# Fitting a minibinder to Protein UXT

The surface of Protein UXT covered by this binder has two parts: a helical face with both charged and hydrophobic side chains, and the exposed edge of a β-hairpin rich in aromatic residues. The target comes from Hydroidolina, and the minibinder has 90 residues.

Target sequence: MSKNNDLNSKVLQYEDFLNSKLKSDLLEVHKQRDLVYKEMAEYLQLKKTIEIIQQQQKENINSHKQFELRTKIDLGCNFYCQALIPDTSFVYVSVGYGYFVQMTLEEAIIFINKKMKILTEKSDRFVKDSAKIKAHIRLVMEGLREIQNLNVEK

Starting binder sequence: SRLLRAIQADPENQRLRRAVRRAHRRFERAKRRGASPRVIRRAQRALKRAVMRAARHIARFIKRYQPNATVTIRQLQNSDGGFTAIIIVQ

The predicted pose of the binder on its target:
Amino acid sequence: MSKNNDLNSKVLQYEDFLNSKLKSDLLEVHKQRDLVYKEMAEYLQLKKTIEIIQQQQKENINSHKQFELRTKIDLGCNFYCQALIPDTSFVYVSVGYGYFVQMTLEEAIIFINKKMKILTEKSDRFVKDSAKIKAHIRLVMEGLREIQNLNVEK
Amino acid sequence: SRLLRAIQADPENQRLRRAVRRAHRRFERAKRRGASPRVIRRAQRALKRAVMRAARHIARFIKRYQPNATVTIRQLQNSDGGFTAIIIVQ
Repeated sequence: MSKNNDLNSKVLQYEDFLNSKLKSDLLEVHKQRDLVYKEMAEYLQLKKTIEIIQQQQKENINSHKQFELRTKIDLGCNFYCQALIPDTSFVYVSVGYGYFVQMTLEEAIIFINKKMKILTEKSDRFVKDSAKIKAHIRLVMEGLREIQNLNVEK
Repeated sequence: SRLLRAIQADPENQRLRRAVRRAHRRFERAKRRGASPRVIRRAQRALKRAVMRAARHIARFIKRYQPNATVTIRQLQNSDGGFTAIIIVQ
């Protein structure tokens, strides 16, 4: 009777720890990880949008350079070439405290890649934390199975 | 660039920037104090509004200077609950 009461008390303690602490911690870690994944997905879509714009500009520049070469021979005007070539596409990024920074499309890609690296490191930490909590849950569940097997009459 | 300097000198942009700073400080303070989720969400929505007002003003300013430009605003929620506004001009 005393040994069975001690084992039952440990089972209740382990079940409470599992349900009240470990599962709750796992849910919170997954919530935080998913917020990072959402931010990463938004930056990837933004990067894709910017790359499409860059491709469109490359096509326009190539056509313009061919026209510019002929026009330069006919008109002798480097000034028009600079006015028609200037990259008018740019990105403003809020960087905190209400400041915006102007970036060329190339600079914006570099910025996004750096941001993605930081977010990847952040998500990796949450993935590692999740794995640790999952391993702890597995150990507690295995311990509960062992206690319950000892309680089973043969 | 002359457009960037004109935007930075604009009194309305300066006012909106200060409003973003105030909203950001309120949001960070609510998080540090461990305020209720409702209070934090209210501060977060106020920050989002301030950021988007600033971004829309810049977009209108750019469109006035470059009427043929296509101006697109993207908003991203940061994982810390803050916001980043992206203005694409092409």

The binder's second strand pairs with the hairpin's backbone at target Phe90, Tyr92 and Ser94. Its helices cover the hairpin's face and turn, while its first strand and the following loop lie along the helical surface.

All structures here are predicted, and the binding outcomes are computed from them rather than measured. Each variant is compared with the parent sequence, meaning the best design so far, and mutations always refer to the binder.

## Ser79→Arg

What happens when arginine replaces serine in the loop between the binder's strands? Predicted affinity is far lower.

Binder Ser79 rests against target Leu35 and Val36 and hydrogen-bonds to Glu39 and Lys122. With arginine, the model cannot place the binder reliably, so its new contacts are unknown. A long, positive side chain may be unwelcome near target Lys122. Serine stays.

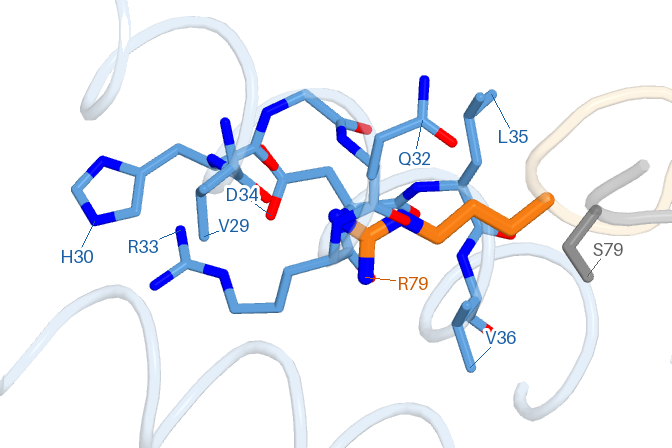
Ser79→Arg laid onto the parent's pose, with the old side chain gray, the new one orange and target residues Val29 to Val36 blue. Throughout, dashed lines are the polar contacts of just the one model drawn; some don't hold up in repeat predictions, and the text doesn't count them.

## Arg17→Gln

How does the second helix fare with neutral glutamine in place of arginine? This variant is more likely to bind, by the model.

Arginine touches Gly98 and Tyr99 at the target's hairpin turn, whereas glutamine touches only Gly98. Binder Ala85 also loses one hydrogen bond to target Ser94. These losses do not explain the gain, although less positive charge on an arginine-rich helix may help. Gln17 enters the parent sequence.

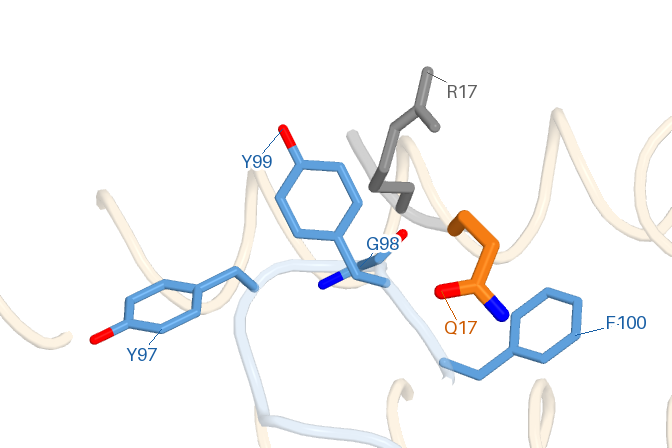
Arg17→Gln beside target Tyr97, Gly98, Tyr99 and Phe100.

## Leu76→Ile/Ile86→Val

Do two conservative mutations, one in each strand, make a difference? They do: predicted affinity is higher, and both are carried forward.

Binder Ile76 lies against target Glu42 and Tyr43, as leucine does. The smaller Val86 keeps target Leu46 but gives up Val93, and binder Leu3 now meets target Phe90. Side chains branched at the β-carbon generally suit strands, which could favor Ile76, but neither mutation is tested alone.

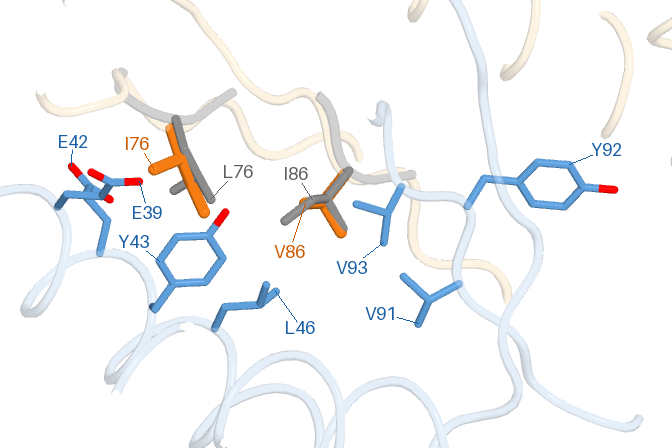
Leu76→Ile/Ile86→Val with target Glu42, Tyr43, Leu46 and Val93.

## Gln66→Asn/Ala85→Asn

What follows from placing asparagine in both a loop and the second strand? The model finds the variant about as likely to bind as the parent sequence.

Binder position 66 loses a glancing contact with target Phe90. Asn85 preserves the backbone pairing with target Ser94 and adds another hydrogen bond to it, while binder Val51 and Val86 reach target Tyr97 and Val93, respectively. Extra contacts need not add up to an advantage, and neither mutation is kept.

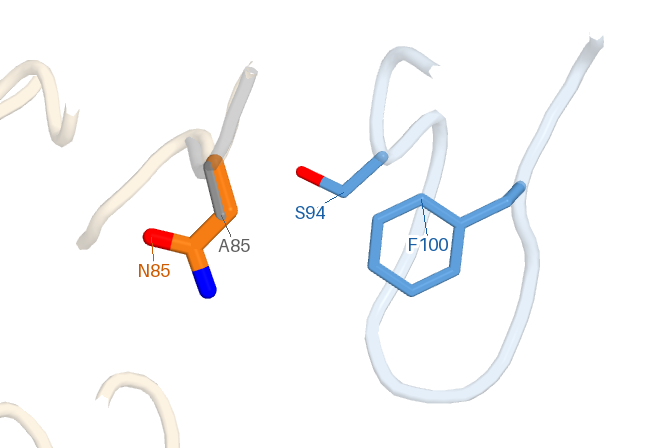
Ala85→Asn near target Ser94 and Phe100.

## Leu4→Tyr/Ile88→Val

How does a tyrosine in the first helix combine with a valine in the second strand? Predicted affinity is essentially unchanged.

Binder Tyr4 retains leucine's contact with target Tyr92 and extends to Gln102. Val88, like isoleucine, only grazes the target, and binder Arg74 settles against target Gln45 and Leu46. Both sites seem to tolerate these largely hydrophobic replacements, though opposing effects could cancel. The parent sequence stands.

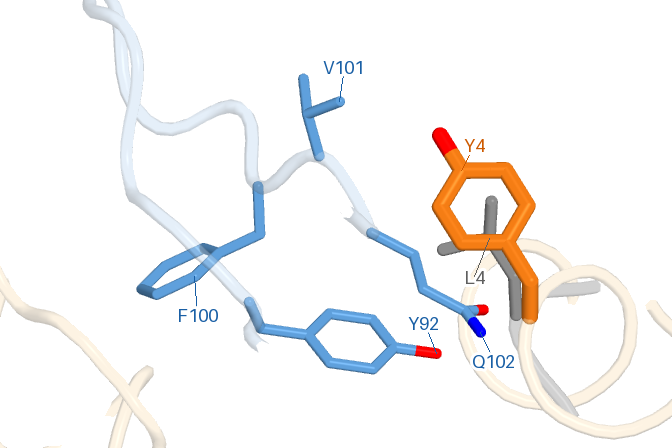
Leu4→Tyr beside target Tyr92, Phe100 and Gln102.

## Thr84→Tyr

What if a threonine in the second strand becomes tyrosine? By the model, the design is much less likely to bind.

Threonine only brushes target Tyr43, Val93 and Ser94. Tyrosine presses against Tyr43, Val93 and Val95 and hydrogen-bonds to Tyr43, but the binder shifts. Its Gln90 gains a hydrogen bond to target Gln56, while its Leu3 and Ile7 lose target Phe90 and Tyr92. The ring probably wins local contacts at the expense of the overall fit, and it is not retained.

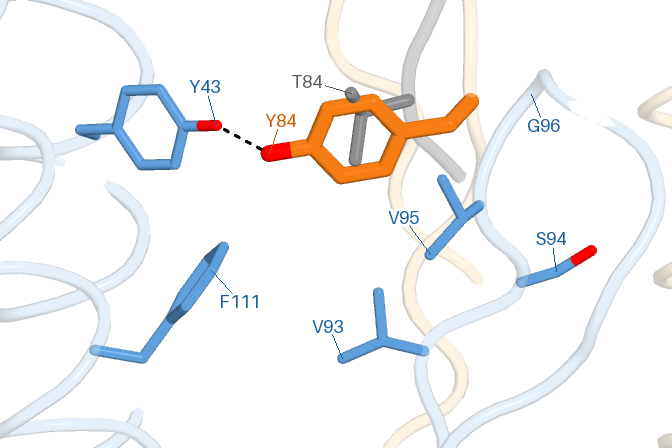
Thr84→Tyr among target Tyr43, Val93, Val95 and Phe111.

## Arg21→Ser/Ile76→Tyr

Where do serine in the second helix and tyrosine in the first strand take the design? Its predicted affinity ends up far lower.

Binder Arg21 lies against target Tyr97, whereas serine hydrogen-bonds to that residue's backbone. Binder Tyr76 still meets target Glu42 and Tyr43 and adds a hydrogen bond to the latter. Lost arginine packing or a poorly accommodated ring could be responsible, but the two cannot be separated. Both mutations are dropped.

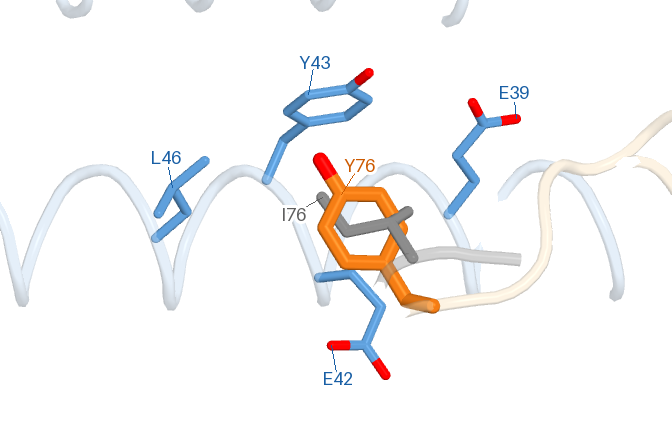
Ile76→Tyr with target Glu39, Glu42, Tyr43 and Leu46.

## Ile88→Asp

What does exchanging isoleucine for aspartate do near the end of the second strand? It leaves the variant far less likely to bind, by the model.

Isoleucine lightly touches target Leu46, Thr49, Ile53 and Phe90, and aspartate sits just as loosely by Ile53, Phe90 and Val91. Binder Ala55 and Arg74 gain contacts, while Leu3 loses one. The likely cost is a charge in mostly nonpolar surroundings, compounded by aspartate's poor fit to strands. Ile88 remains.

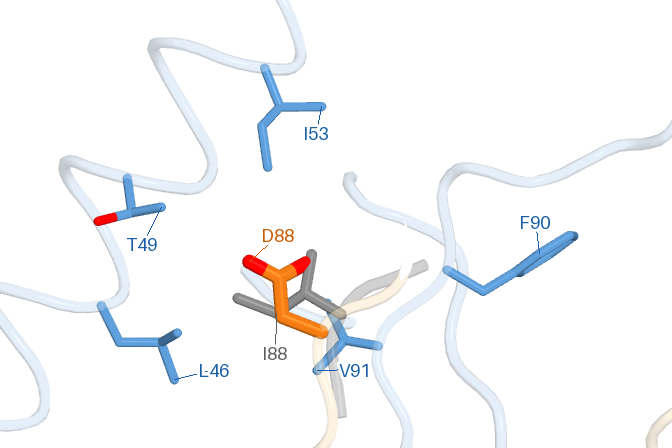
Ile88→Asp near target Leu46, Thr49, Ile53, Phe90 and Val91.

## Ile62→Phe/Thr84→Tyr

How does the tyrosine at position 84 behave alongside a phenylalanine in the third helix? Predicted affinity is again much lower, and the pair is discarded.

Binder Phe62 contacts target Tyr92, as isoleucine does, and Tyr84 trades threonine's light contacts for packing against target Val95. Binder Gln8 and Gln77 gain contacts, but Leu3 and Ile7 once more lose theirs. Since Thr84→Tyr causes a large drop by itself, it is the probable cause here.

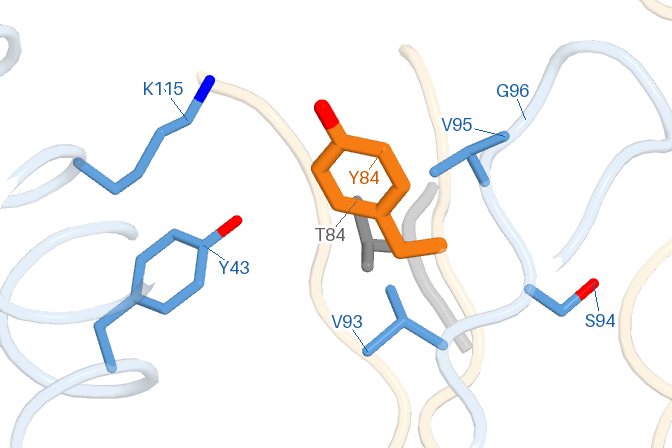
Thr84→Tyr with target Tyr43, Val93, Val95 and Lys115.

## Arg74→Thr/Ser79→Tyr

What comes of threonine in the first strand together with tyrosine in the following loop? The modelled likelihood of binding stays about level.

Binder position 74 loses its faint contacts with target Leu46 and Thr49. Tyr79 gives up serine's side-chain hydrogen bonds but keeps the backbone bond to target Glu39, and it lies against Leu35, Val36, Leu119 and Lys122. Packing may substitute for polar bonds, which suggests that size alone is not arginine's problem at position 79. Neither mutation is adopted.

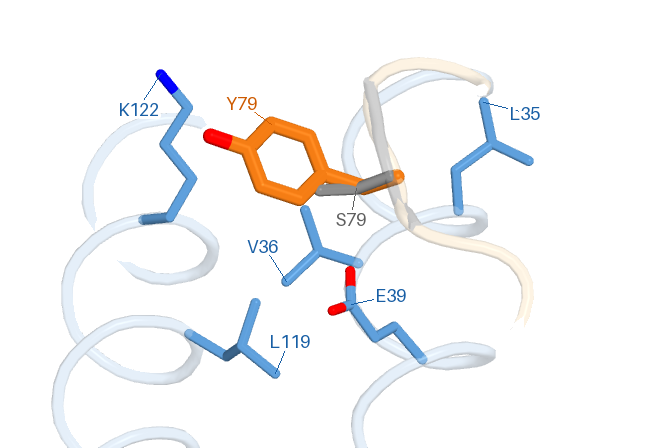
Ser79→Tyr among target Leu35, Val36, Glu39, Leu119 and Lys122.

## Gln17→Arg

With both strands now altered, what does returning arginine to the second helix do? Predicted affinity is lower.

In the parent sequence, glutamine touches target Gly98 and Phe100, whereas arginine touches Gly98 and Tyr99. The result agrees with the earlier comparison and suggests that the shorter, neutral side chain suits this turn better. Gln17 is kept.

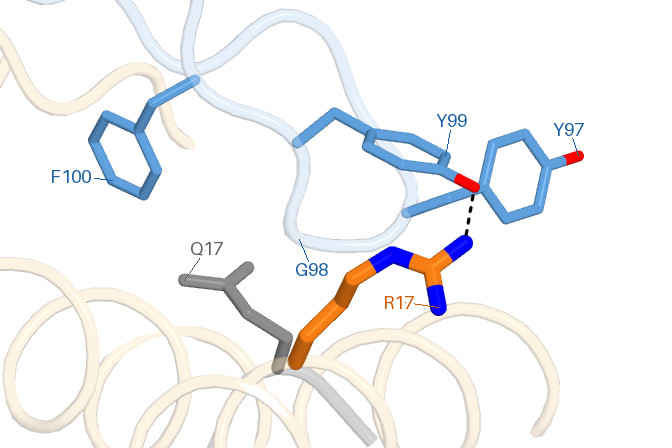
Gln17→Arg beside target Tyr97 to Phe100.

## Val89→Ile

Does one extra carbon at the end of the second strand matter? Yes, the model rates this variant less likely to bind.

Both residues pair with the backbone of target Phe90 and pack against that residue. Isoleucine adds contact with target Tyr92 and a backbone hydrogen bond to Ser89, so the contacts offer no clear reason for the decline. The parent sequence keeps valine.

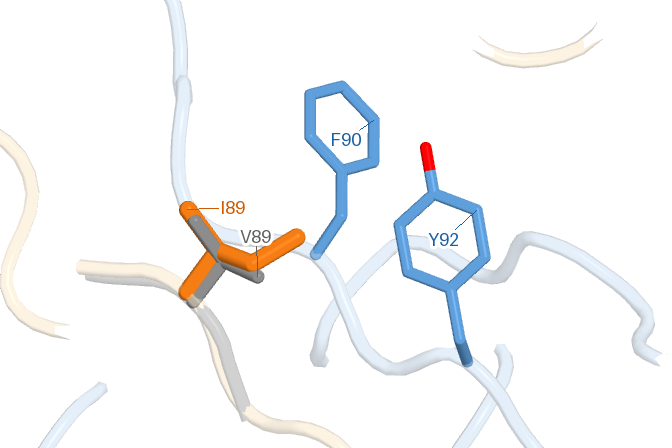
Val89→Ile next to target Phe90 and Tyr92.

## Leu3→Met/Ala54→Gln

What is the effect of methionine in the first helix and glutamine in the third? Predicted affinity is higher, and this variant becomes the parent sequence.

Binder Ala54 has no lasting contact, but glutamine reaches target Gly98 and Phe100 and hydrogen-bonds to the Gly98 backbone. Met3 loses leucine's contact with target Phe90 and only skims Tyr92. Binder Gln17, Ala85 and Val89 also gain interactions with target Tyr99, Ser94 and Tyr92, respectively. An amide suits the accessible backbone of a glycine turn, making Gln54 a plausible contributor, but the credit belongs to the pair.

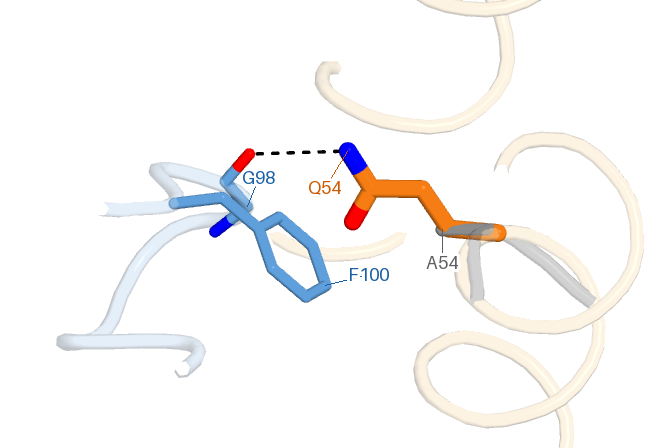
Ala54→Gln with target Gly98 and Phe100.

## His24→Lys

How does lysine compare with histidine in the second helix? The two designs are about equally likely to bind, by the model.

Histidine both leans on target Tyr97 and hydrogen-bonds to it, while lysine keeps only the packing. That bond apparently adds little, perhaps because water can replace it. His24 stays in place.

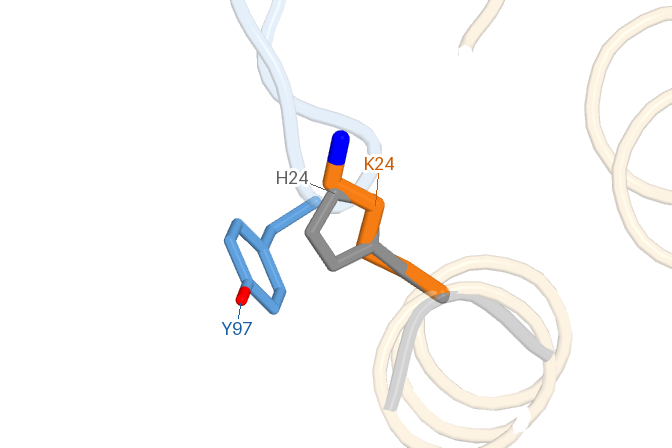
His24→Lys beside target Tyr97.

## Gln17→Arg/Asn78→Met

What if arginine at position 17 arrives with a methionine in the first strand? There is no clear change in predicted affinity.

Arginine keeps the contacts with target Gly98 and Tyr99 but lacks the hydrogen bond that glutamine now makes to the Gly98 backbone. Binder Met78 rests against target Glu39, which asparagine scarcely reaches. Methionine may offset a cost of arginine, although the parent sequence has also changed since arginine was tested alone. Neither mutation is carried forward.

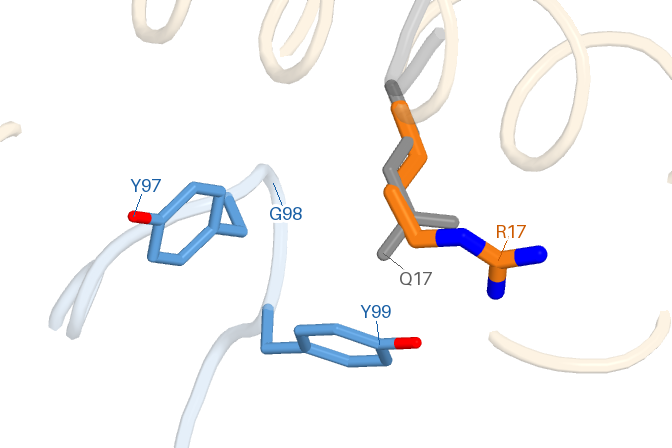
Gln17→Arg near target Tyr97, Gly98 and Tyr99.

## The best design and what the target wants

The best design carries Leu3→Met/Arg17→Gln/Ala54→Gln/Leu76→Ile/Ile86→Val. Its predicted affinity is far higher than that of the start, and its interface is modelled with confidence.

Final binder sequence: SRMLRAIQADPENQRLQRAVRRAHRRFERAKRRGASPRVIRRAQRALKRAVMRQARHIARFIKRYQPNATVTIRQIQNSDGGFTAVIIVQ

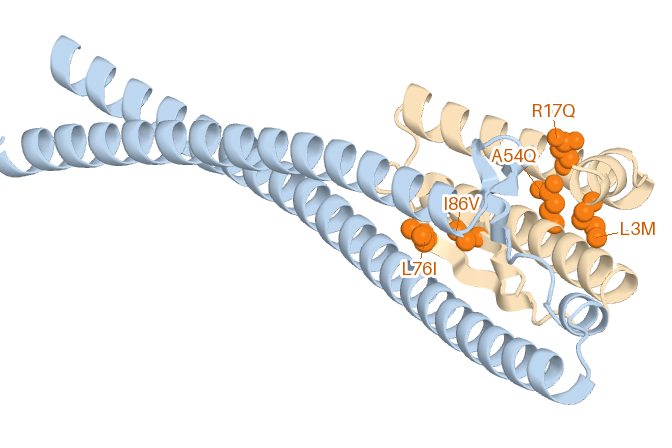
The whole final complex, with the target pale blue, the binder pale orange and the side chains that differ from the start as orange spheres.

The predictions favor a binder whose positions 85, 87 and 89 pair backbone to backbone with target Ser94, Tyr92 and Phe90, while its hydrophobic Leu4, Ile58 and Ile62 cover target Tyr92 and Phe100. At the hairpin turn, they favor glutamine at binder positions 17 and 54 (the latter tested only with Met3), both reaching the backbone of target Gly98. Along the helical face, the preferred binder pair is Ile76 with Val86. Position 79 accepts a hydrogen-bonding serine or, alongside Thr74, a tyrosine that packs.

The second strand fares best with compact, uncharged side chains: threonine at 84, a hydrophobic residue at 88 and valine rather than isoleucine at 89. The predictions most strongly disfavor arginine at 79, tyrosine at 84, aspartate at 88 and the combination of Ser21 with Tyr76, even where these create new contacts.